How does a binder grip a surface that mixes greasy leucine and methionine side chains with long, positively charged lysines? That is the chemical problem posed by this site, a helical stretch and nearby loops of the PBP1b-binding outer membrane lipoprotein LpoB from Mucilaginibacter. The binder is a nanobody with three binding loops, CDR1 to CDR3. Every structure and outcome here is computed, with no affinity measurement behind it.

Target, possibly a single domain: MKKIILPIIAAFIISGCADNKAQEKAALDSVLAIHEKVMGSDESLLKNKTLLDSLLKKDTTALLKDSVTRHLSEVINADSAMDNWMHNFDADLTGKLPVERMIYLRSQKKMITKVDSQINAALLASDRYLKNMKMK

Starting nanobody: QVQLVESGGGLVQSGDSLRLSCTASGRILSDSLVGWYRQAPGKRRELVADIWPNGITNYADSVKGRFTISRDNTKDTVYLQMNSLKPEDTAVYYCNALDFDTVEDYWGKGTQVTVSS

Predicted starting complex, target first:
């Protein structure tokens, strides 16, 4: 009876530690997967930003200047949101308790998901805008 | 590597017409924002007219009704038809192209237009 209880207690302790590290790894991998998707947008963001910035430098009508500025701002804001997230993300998690690490990683997953959505919206809108300038 | 070449400048009298041409050494002008700029002595370079890849055109107020910009995609050439020329139109005229595909910004070396009174 008492010998069976001791192995059960030890099994809970070992299982609890392994479950925490496995959950942390899965949560971190999920955050990093979204970040990898976000990084895949870098080339498109740079192209649209550079073209919109070049258009803004042209002397043209005030109406076109306003619309170029709006799209450029959204692309810049999306790029800045990605950079800010990367600057603030603490992948080391050192000094955090297991429950604190999981709260942090869930929060970071929500934040990088919002950044991904902002990037996609900015690229969709700027791509449509620039396509209209090319099509008759 | 890509070069823009302006032609058609010269010395004319007030009221005359000239047609400027801008030709690219590559096939880039059909997908470019192409603008004619001018710079008179002691003045800043100013936009005269532009034509967008979708064919929309814009003109400076000082040239509206007198100047017409157009594009011939078969020749990769942009024209500036300048009618009813005035002495204040005297300037070096530059072609500019912003390629929407490569995001490269090209300038020609310019062509002189001189309008005598």
């Amino acid at each position: 009876m008492k010998k069976i209880i001791l192995p059960i207690i030890a099994a809970f302790i070992i299982s609890g530690c392994a479950d925490n590290k496995a959950q942390e790894k899965a949560a971190l991998d999920s955050v990093l997967a979204i970040h990898e998707k976000v990084m895949g947008s870098d080339e498109s963001l740079l192209k649209n930003k550079t073209l919109l910035d070049s258009l803004l430098k042209k002397d043209t009508t005030a109406l076109l200047k306003d619309s170029v500025t709006r799209h450029l701002s959204e692309v810049i804001n999306a790029d800045s949101a990605m950079d800010n997230w990367m600057h603030n993300f603490d992948a080391d998690l050192t000094g955090k308790l297991p429950v604190e690490r999981m709260i942090y990683l869930r929060s970071q997953k929500k934040m990088i998901t919002k950044v991904d959505s902002q990037i996609n919206a900015a690229l969709l809108a700027s791509d449509r805008y620039l396509k209209n300038m090319k099509m008759k | 590597q890509v070069q823009l070449v302006e032609s058609g400048g010269g010395l004319v009298q007030s009221g005359d017409s000239l047609r400027l041409s801008c030709t690219a050494s590559g096939r880039i002008l059909s997908d470019s924002l192409v603008g004619w700029y001018r710079q008179a002595p002691g003045k800043r370079r100013e936009l005269v007219a532009d034509i967008w890849p979708n064919g929309i055109t814009n003109y400076a107020d000082s040239v509206k009704g007198r100047f017409t910009i157009s594009r011939d995609n078969t020749k990769d050439t942009v024209y500036l038809q300048m009618n009813s020329l005035k002495p204040e139109d005297t300037a070096v005229y530059y072609c500019n192209a912003l390629d929407f595909d490569t995001v490269e910004d090209y300038w020609g070396k310019g062509t002189q237009v001189t309008v005598s009174s």

Residues are numbered sequentially along each chain, not by an antibody scheme. Every substitution is in the binder, and each mutant is made from and compared with the template, the best design so far.

Problem: Would P53W+L98V make the modelled complex more or less stable? Pro53 in CDR2 grazes target Met133 and Lys134, while Leu98 in CDR3 rests against target Leu51, Ser54, Leu55 and Lys58.

Solution: Far less stable, with no reliable binding position predicted. Valine may be too short, or tryptophan too bulky for the proline's place; the two effects cannot be separated.

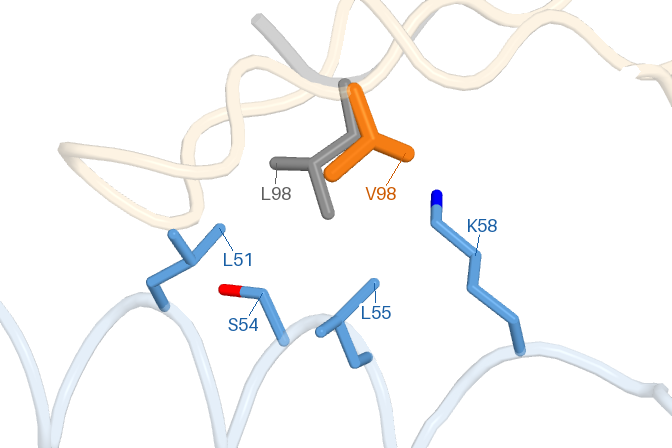
L98V overlaid on the template's pose near target Leu51, Ser54, Leu55 and Lys58, with the old side chain gray, the new one orange and the target blue. Here and below, any dashes link polar atoms that lie close in one sampled model; the discussion ignores those that don't recur across predictions.

Problem: What is the expected outcome of N96W? Asn96 in CDR3 hydrogen-bonds to target Lys58.

Solution: Binding is likely much impaired, and the model finds no convincing arrangement. Tryptophan lacks the amide oxygen that accepts a hydrogen bond from lysine, and its bulk may add crowding.

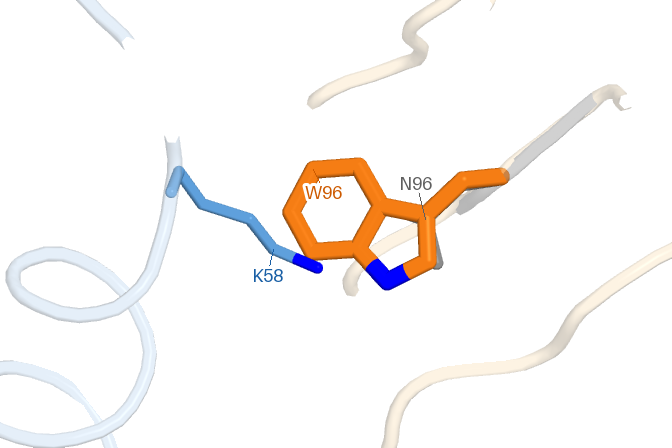
N96W overlaid on the template's pose beside target Lys58.

Problem: With P53Y+F100V, would the binder hold on more firmly? Pro53 lightly brushes the target, and Phe100 in CDR3 lies against target Leu51, Leu55, Met133 and Lys134.

Solution: No, far less firmly in the prediction, which leaves the docking uncertain. Losing proline's rigidity could unsettle CDR2, or valine could reach too little of the target.

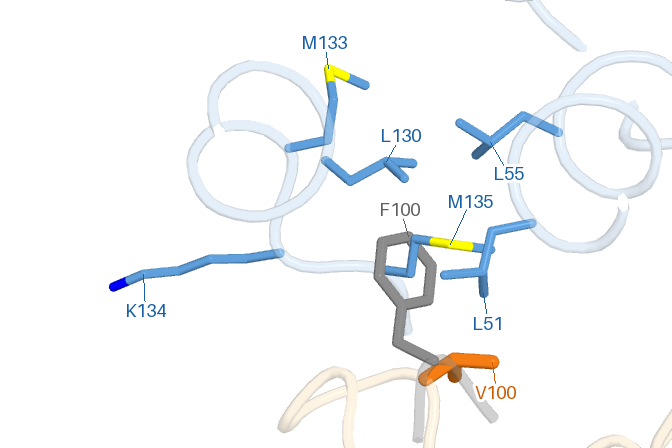
F100V near target Leu51, Leu55, Met133 and Lys134.

Problem: Is L98I+V103T an upgrade? Leu98 covers the helix around target Leu55, and Val103 in CDR3 meets target Thr50 and Leu51.

Solution: No, a large predicted downgrade, without a trustworthy complex. Isoleucine branches closer to the backbone and threonine swaps a methyl for a hydroxyl; either might spoil a close nonpolar fit.

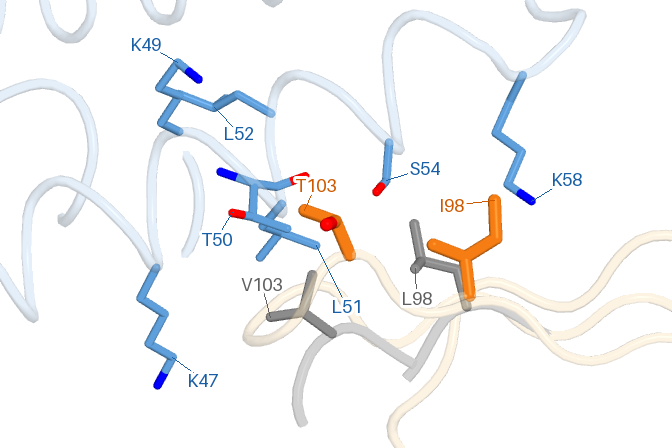
L98I+V103T overlaid on the template's pose near target Thr50, Leu51, Ser54 and Lys58.

Problem: Would V103L alone, at that same contact with target Thr50 and Leu51, raise or lower the complex's stability?

Solution: It sharply lowers the predicted stability, and no placement is convincing. Leucine is also nonpolar, so size or shape probably matters here.

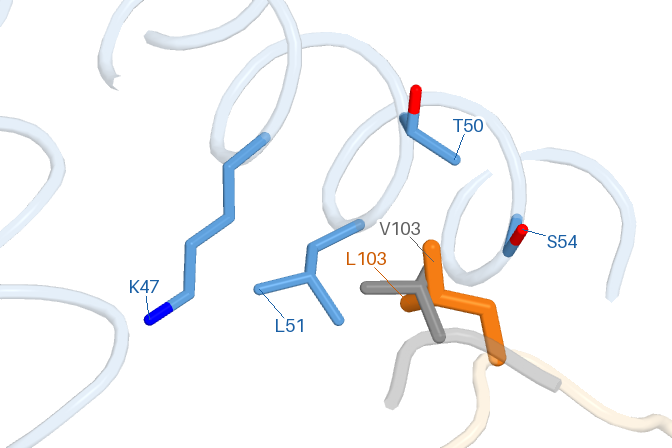
V103L near target Lys47, Thr50, Leu51 and Ser54.

Problem: How should L98G+D105L compare with the template? Leu98 leans on the helix carrying target Lys58, and Asp105 in CDR3 forms a salt bridge with that lysine.

Solution: Binding is expected to be much weaker, with no dependable model of the complex. Removing a packing side chain or a complementary charge could each account for this.

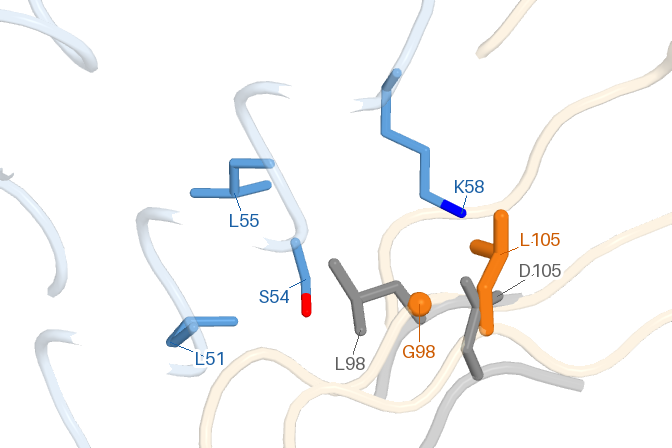
L98G+D105L overlaid on the template's pose near target Leu51, Ser54, Leu55 and Lys58.

Problem: Would I56L+F100L tighten the grip? Ile56 in CDR2 has no lasting target contact, while Phe100 spans target Leu51, Leu55, Met133 and Lys134.

Solution: Yes, a firmer grip is predicted, and this mutant becomes the template. Leu56 just reaches target Met133. Leu100 gives up the ring's other contacts but stays against target Lys134 and adds a backbone hydrogen bond to it. Binder Ser30 gains a hydrogen bond and Asp31 a salt bridge, both to target Lys136, while binder Asn54 trades packing on target Met135 for a backbone hydrogen bond. The target's tail seems to settle better, though neither substitution can be credited alone.

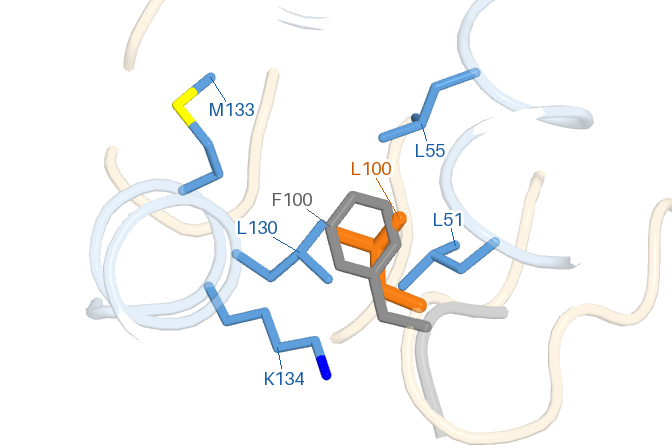
F100L near target Leu51, Leu55, Met133 and Lys134.

Problem: Does P53V+N96W improve on this template? Pro53 now sits against target Lys134, and Asn96 still hydrogen-bonds to target Lys58.

Solution: No, it is a steep computed downgrade, with the binder's position unresolved. N96W was damaging by itself earlier, so little can be learned about the valine.

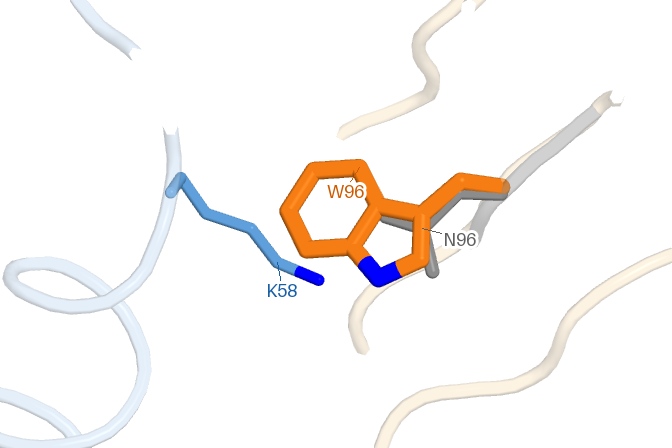
N96W overlaid on the template's pose next to target Lys58.

Problem: Would D31E+L56F leave the complex more or less stable? Asp31 in CDR1 pairs with target Lys136, and Leu56 skims target Met133.

Solution: Less stable, by prediction. Neither new residue keeps a consistent contact, and the hydrogen bonds from binder Ser30 to target Lys136 and binder Asn54 to target Met135 disappear. Glutamate retains the charge, so its extra length or the new ring may disturb the fit.

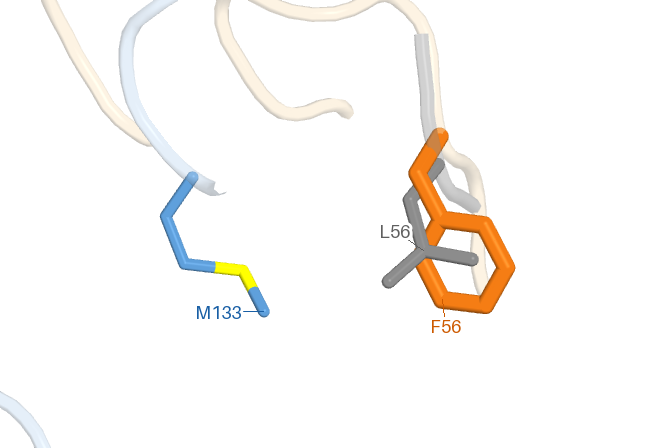
L56F near target Met133.

Problem: What should W52F do to binding? Trp52 in CDR2 nestles among target Leu55, Leu64 and Met133.

Solution: It likely improves binding, and is carried forward. Phe52 keeps the same partners, and binder Leu100 now also reaches target Met133. The smaller ring may let this hydrophobic cluster close more snugly.

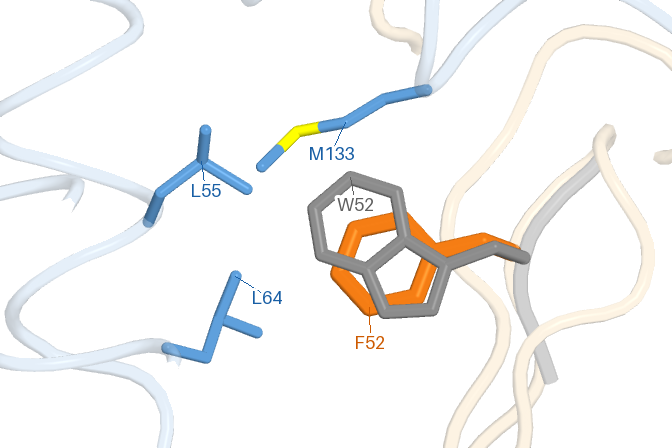
W52F among target Leu55, Leu64 and Met133.

Problem: Would the binder cling more firmly with P53E+D101E? Pro53 touches target Lys134; Asp101 in CDR3 forms a salt bridge with that lysine and a backbone hydrogen bond with target Lys47.

Solution: No, much less firmly in the model. Glu53 finds a salt bridge with target Lys58, but Glu101 only grazes target Lys134. Binder Asp31 loses target Lys136, and binder Asn54 loses its packing and backbone bond with target Met133. The new charge pair apparently cannot repay a loosened hold on the tail.

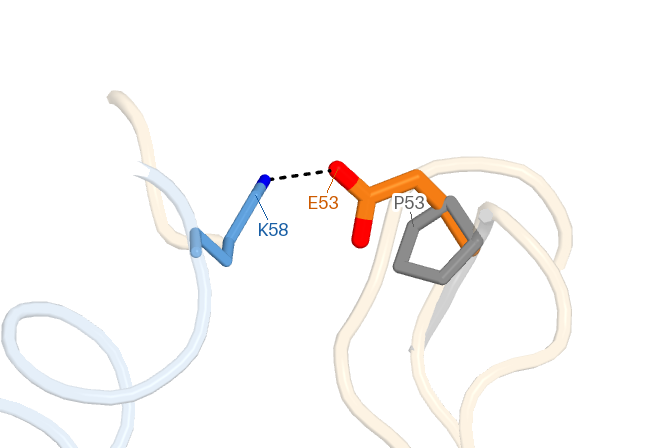
P53E beside target Lys58, with the old binder overlaid on the new pose.

Problem: Is D101N+V103N a step up? Asp101 links to target Lys47 and Lys134, and Val103 lies on target Thr50 and Leu51.

Solution: No, a long step down in predicted binding, with no credible docking. One amide removes the charge facing a lysine and the other puts a polar group against a leucine; either could be costly.

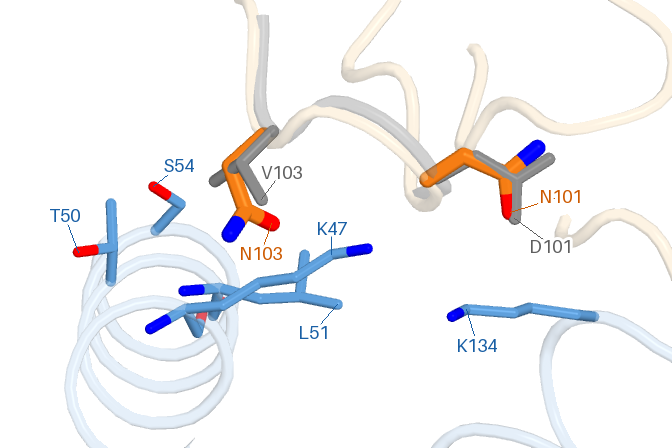
D101N+V103N overlaid on the template's pose near target Lys47, Thr50, Leu51 and Lys134.

Problem: Would D50T+P53S stabilize the complex? Asp50 in CDR2 makes no regular target contact, and Pro53 abuts target Lys134.

Solution: It is predicted to be far less stable. Thr50 remains out of contact and Ser53 still meets target Lys134, yet the Asp31 salt bridge goes, as do the backbone bonds from binder Asn54 to target Met135 and binder Leu100 to target Lys134. Either substitution may alter the loop's shape.

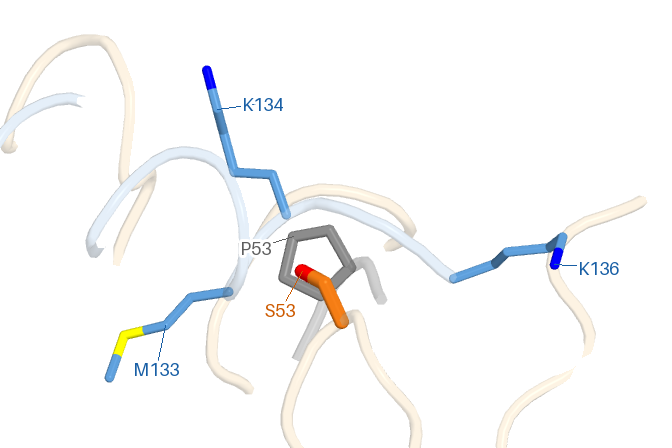
P53S near target Met133, Lys134 and Lys136.

Problem: What outcome is expected from E104D? Glu104 in CDR3 has no persistent partner on the target.

Solution: Binding is likely comparable, and the template stays. Asp104 also has no partner, so shortening the side chain while keeping its charge probably changes little.

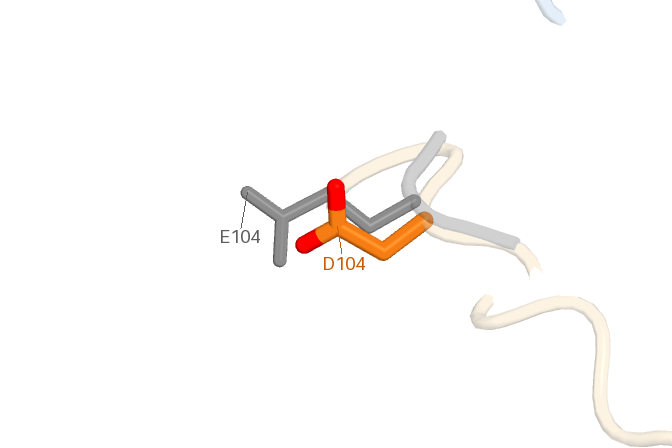
E104D, with no target residue close enough to draw.

Problem: Would L33R+E104D give a firmer hold? Leu33 in CDR1 lies along target Lys58, and Glu104 is out of contact.

Solution: Yes, the predicted hold is firmer, and both substitutions enter the template. Arg33 still packs against target Lys58, and framework Tyr37 gains a hydrogen bond to that lysine's backbone, although binder Asp101 loses its bond to target Lys47. Asp104 stays out of contact and was neutral alone, so arginine is the likely cause. The contacts do not fully explain why a positive charge helps beside a lysine.

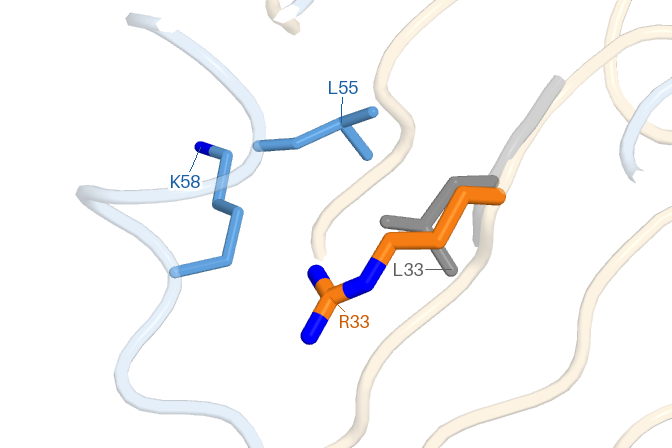
L33R near target Leu55 and Lys58.

Problem: Is R33D+P53L an upgrade? Arg33 rests on target Lys58, and Pro53 on target Lys134.

Solution: No, a severe predicted downgrade, with no well-defined complex. Aspartate could attract lysine but may be too short to pack along it, and the loss of proline could equally be responsible.

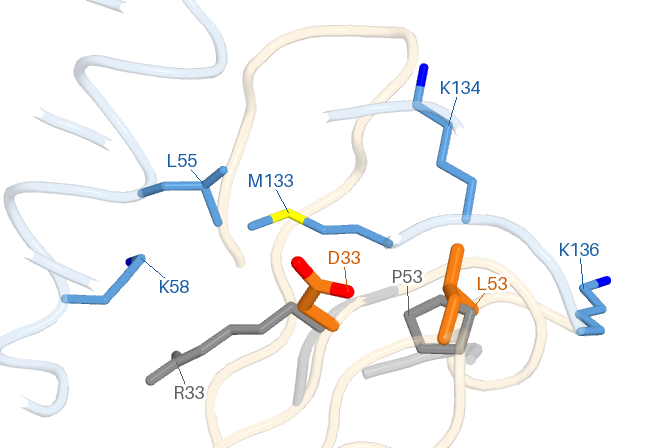
R33D+P53L overlaid on the template's pose near target Leu55, Lys58, Met133 and Lys134.

The best design overall carries L33R+W52F+I56L+F100L+E104D. Its predicted binding is far better than that of the start, though its modelled interface is only moderately confident.

Final nanobody: QVQLVESGGGLVQSGDSLRLSCTASGRILSDSRVGWYRQAPGKRRELVADIFPNGLTNYADSVKGRFTISRDNTKDTVYLQMNSLKPEDTAVYYCNALDLDTVDDYWGKGTQVTVSS

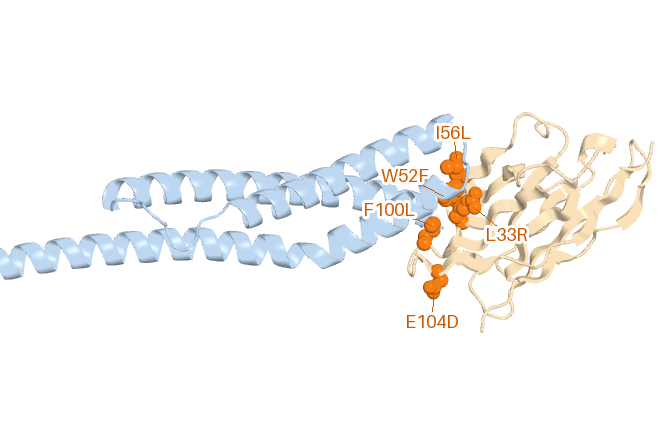
The whole final complex, with the target pale blue, the binder pale orange and the side chains that differ from the start as orange spheres.

What does this target want from a binder? The predictions favor closely fitted hydrophobic side chains: Phe52 against target Leu55, Leu64 and Met133, Leu98 and Val103 along the helix, and Leu100 against target Met133 and Lys134. Around them they favor polar partners for the lysines. Target Lys58 takes Asn96 and Asp105, with Arg33 alongside and Tyr37 on its backbone; target Lys134 takes Asp101; and target Lys136 takes Ser30 and Asp31. Binder Asn54 holds the tail through backbone hydrogen bonds.

The clearest things to avoid, each tested alone, are tryptophan at binder position 96 and leucine at 103. The predictions also favor keeping Pro53, Leu98 and the lysine-facing aspartates, though these were only ever changed alongside another residue. On this surface, fit appears to count for more than added bulk or an extra salt bridge.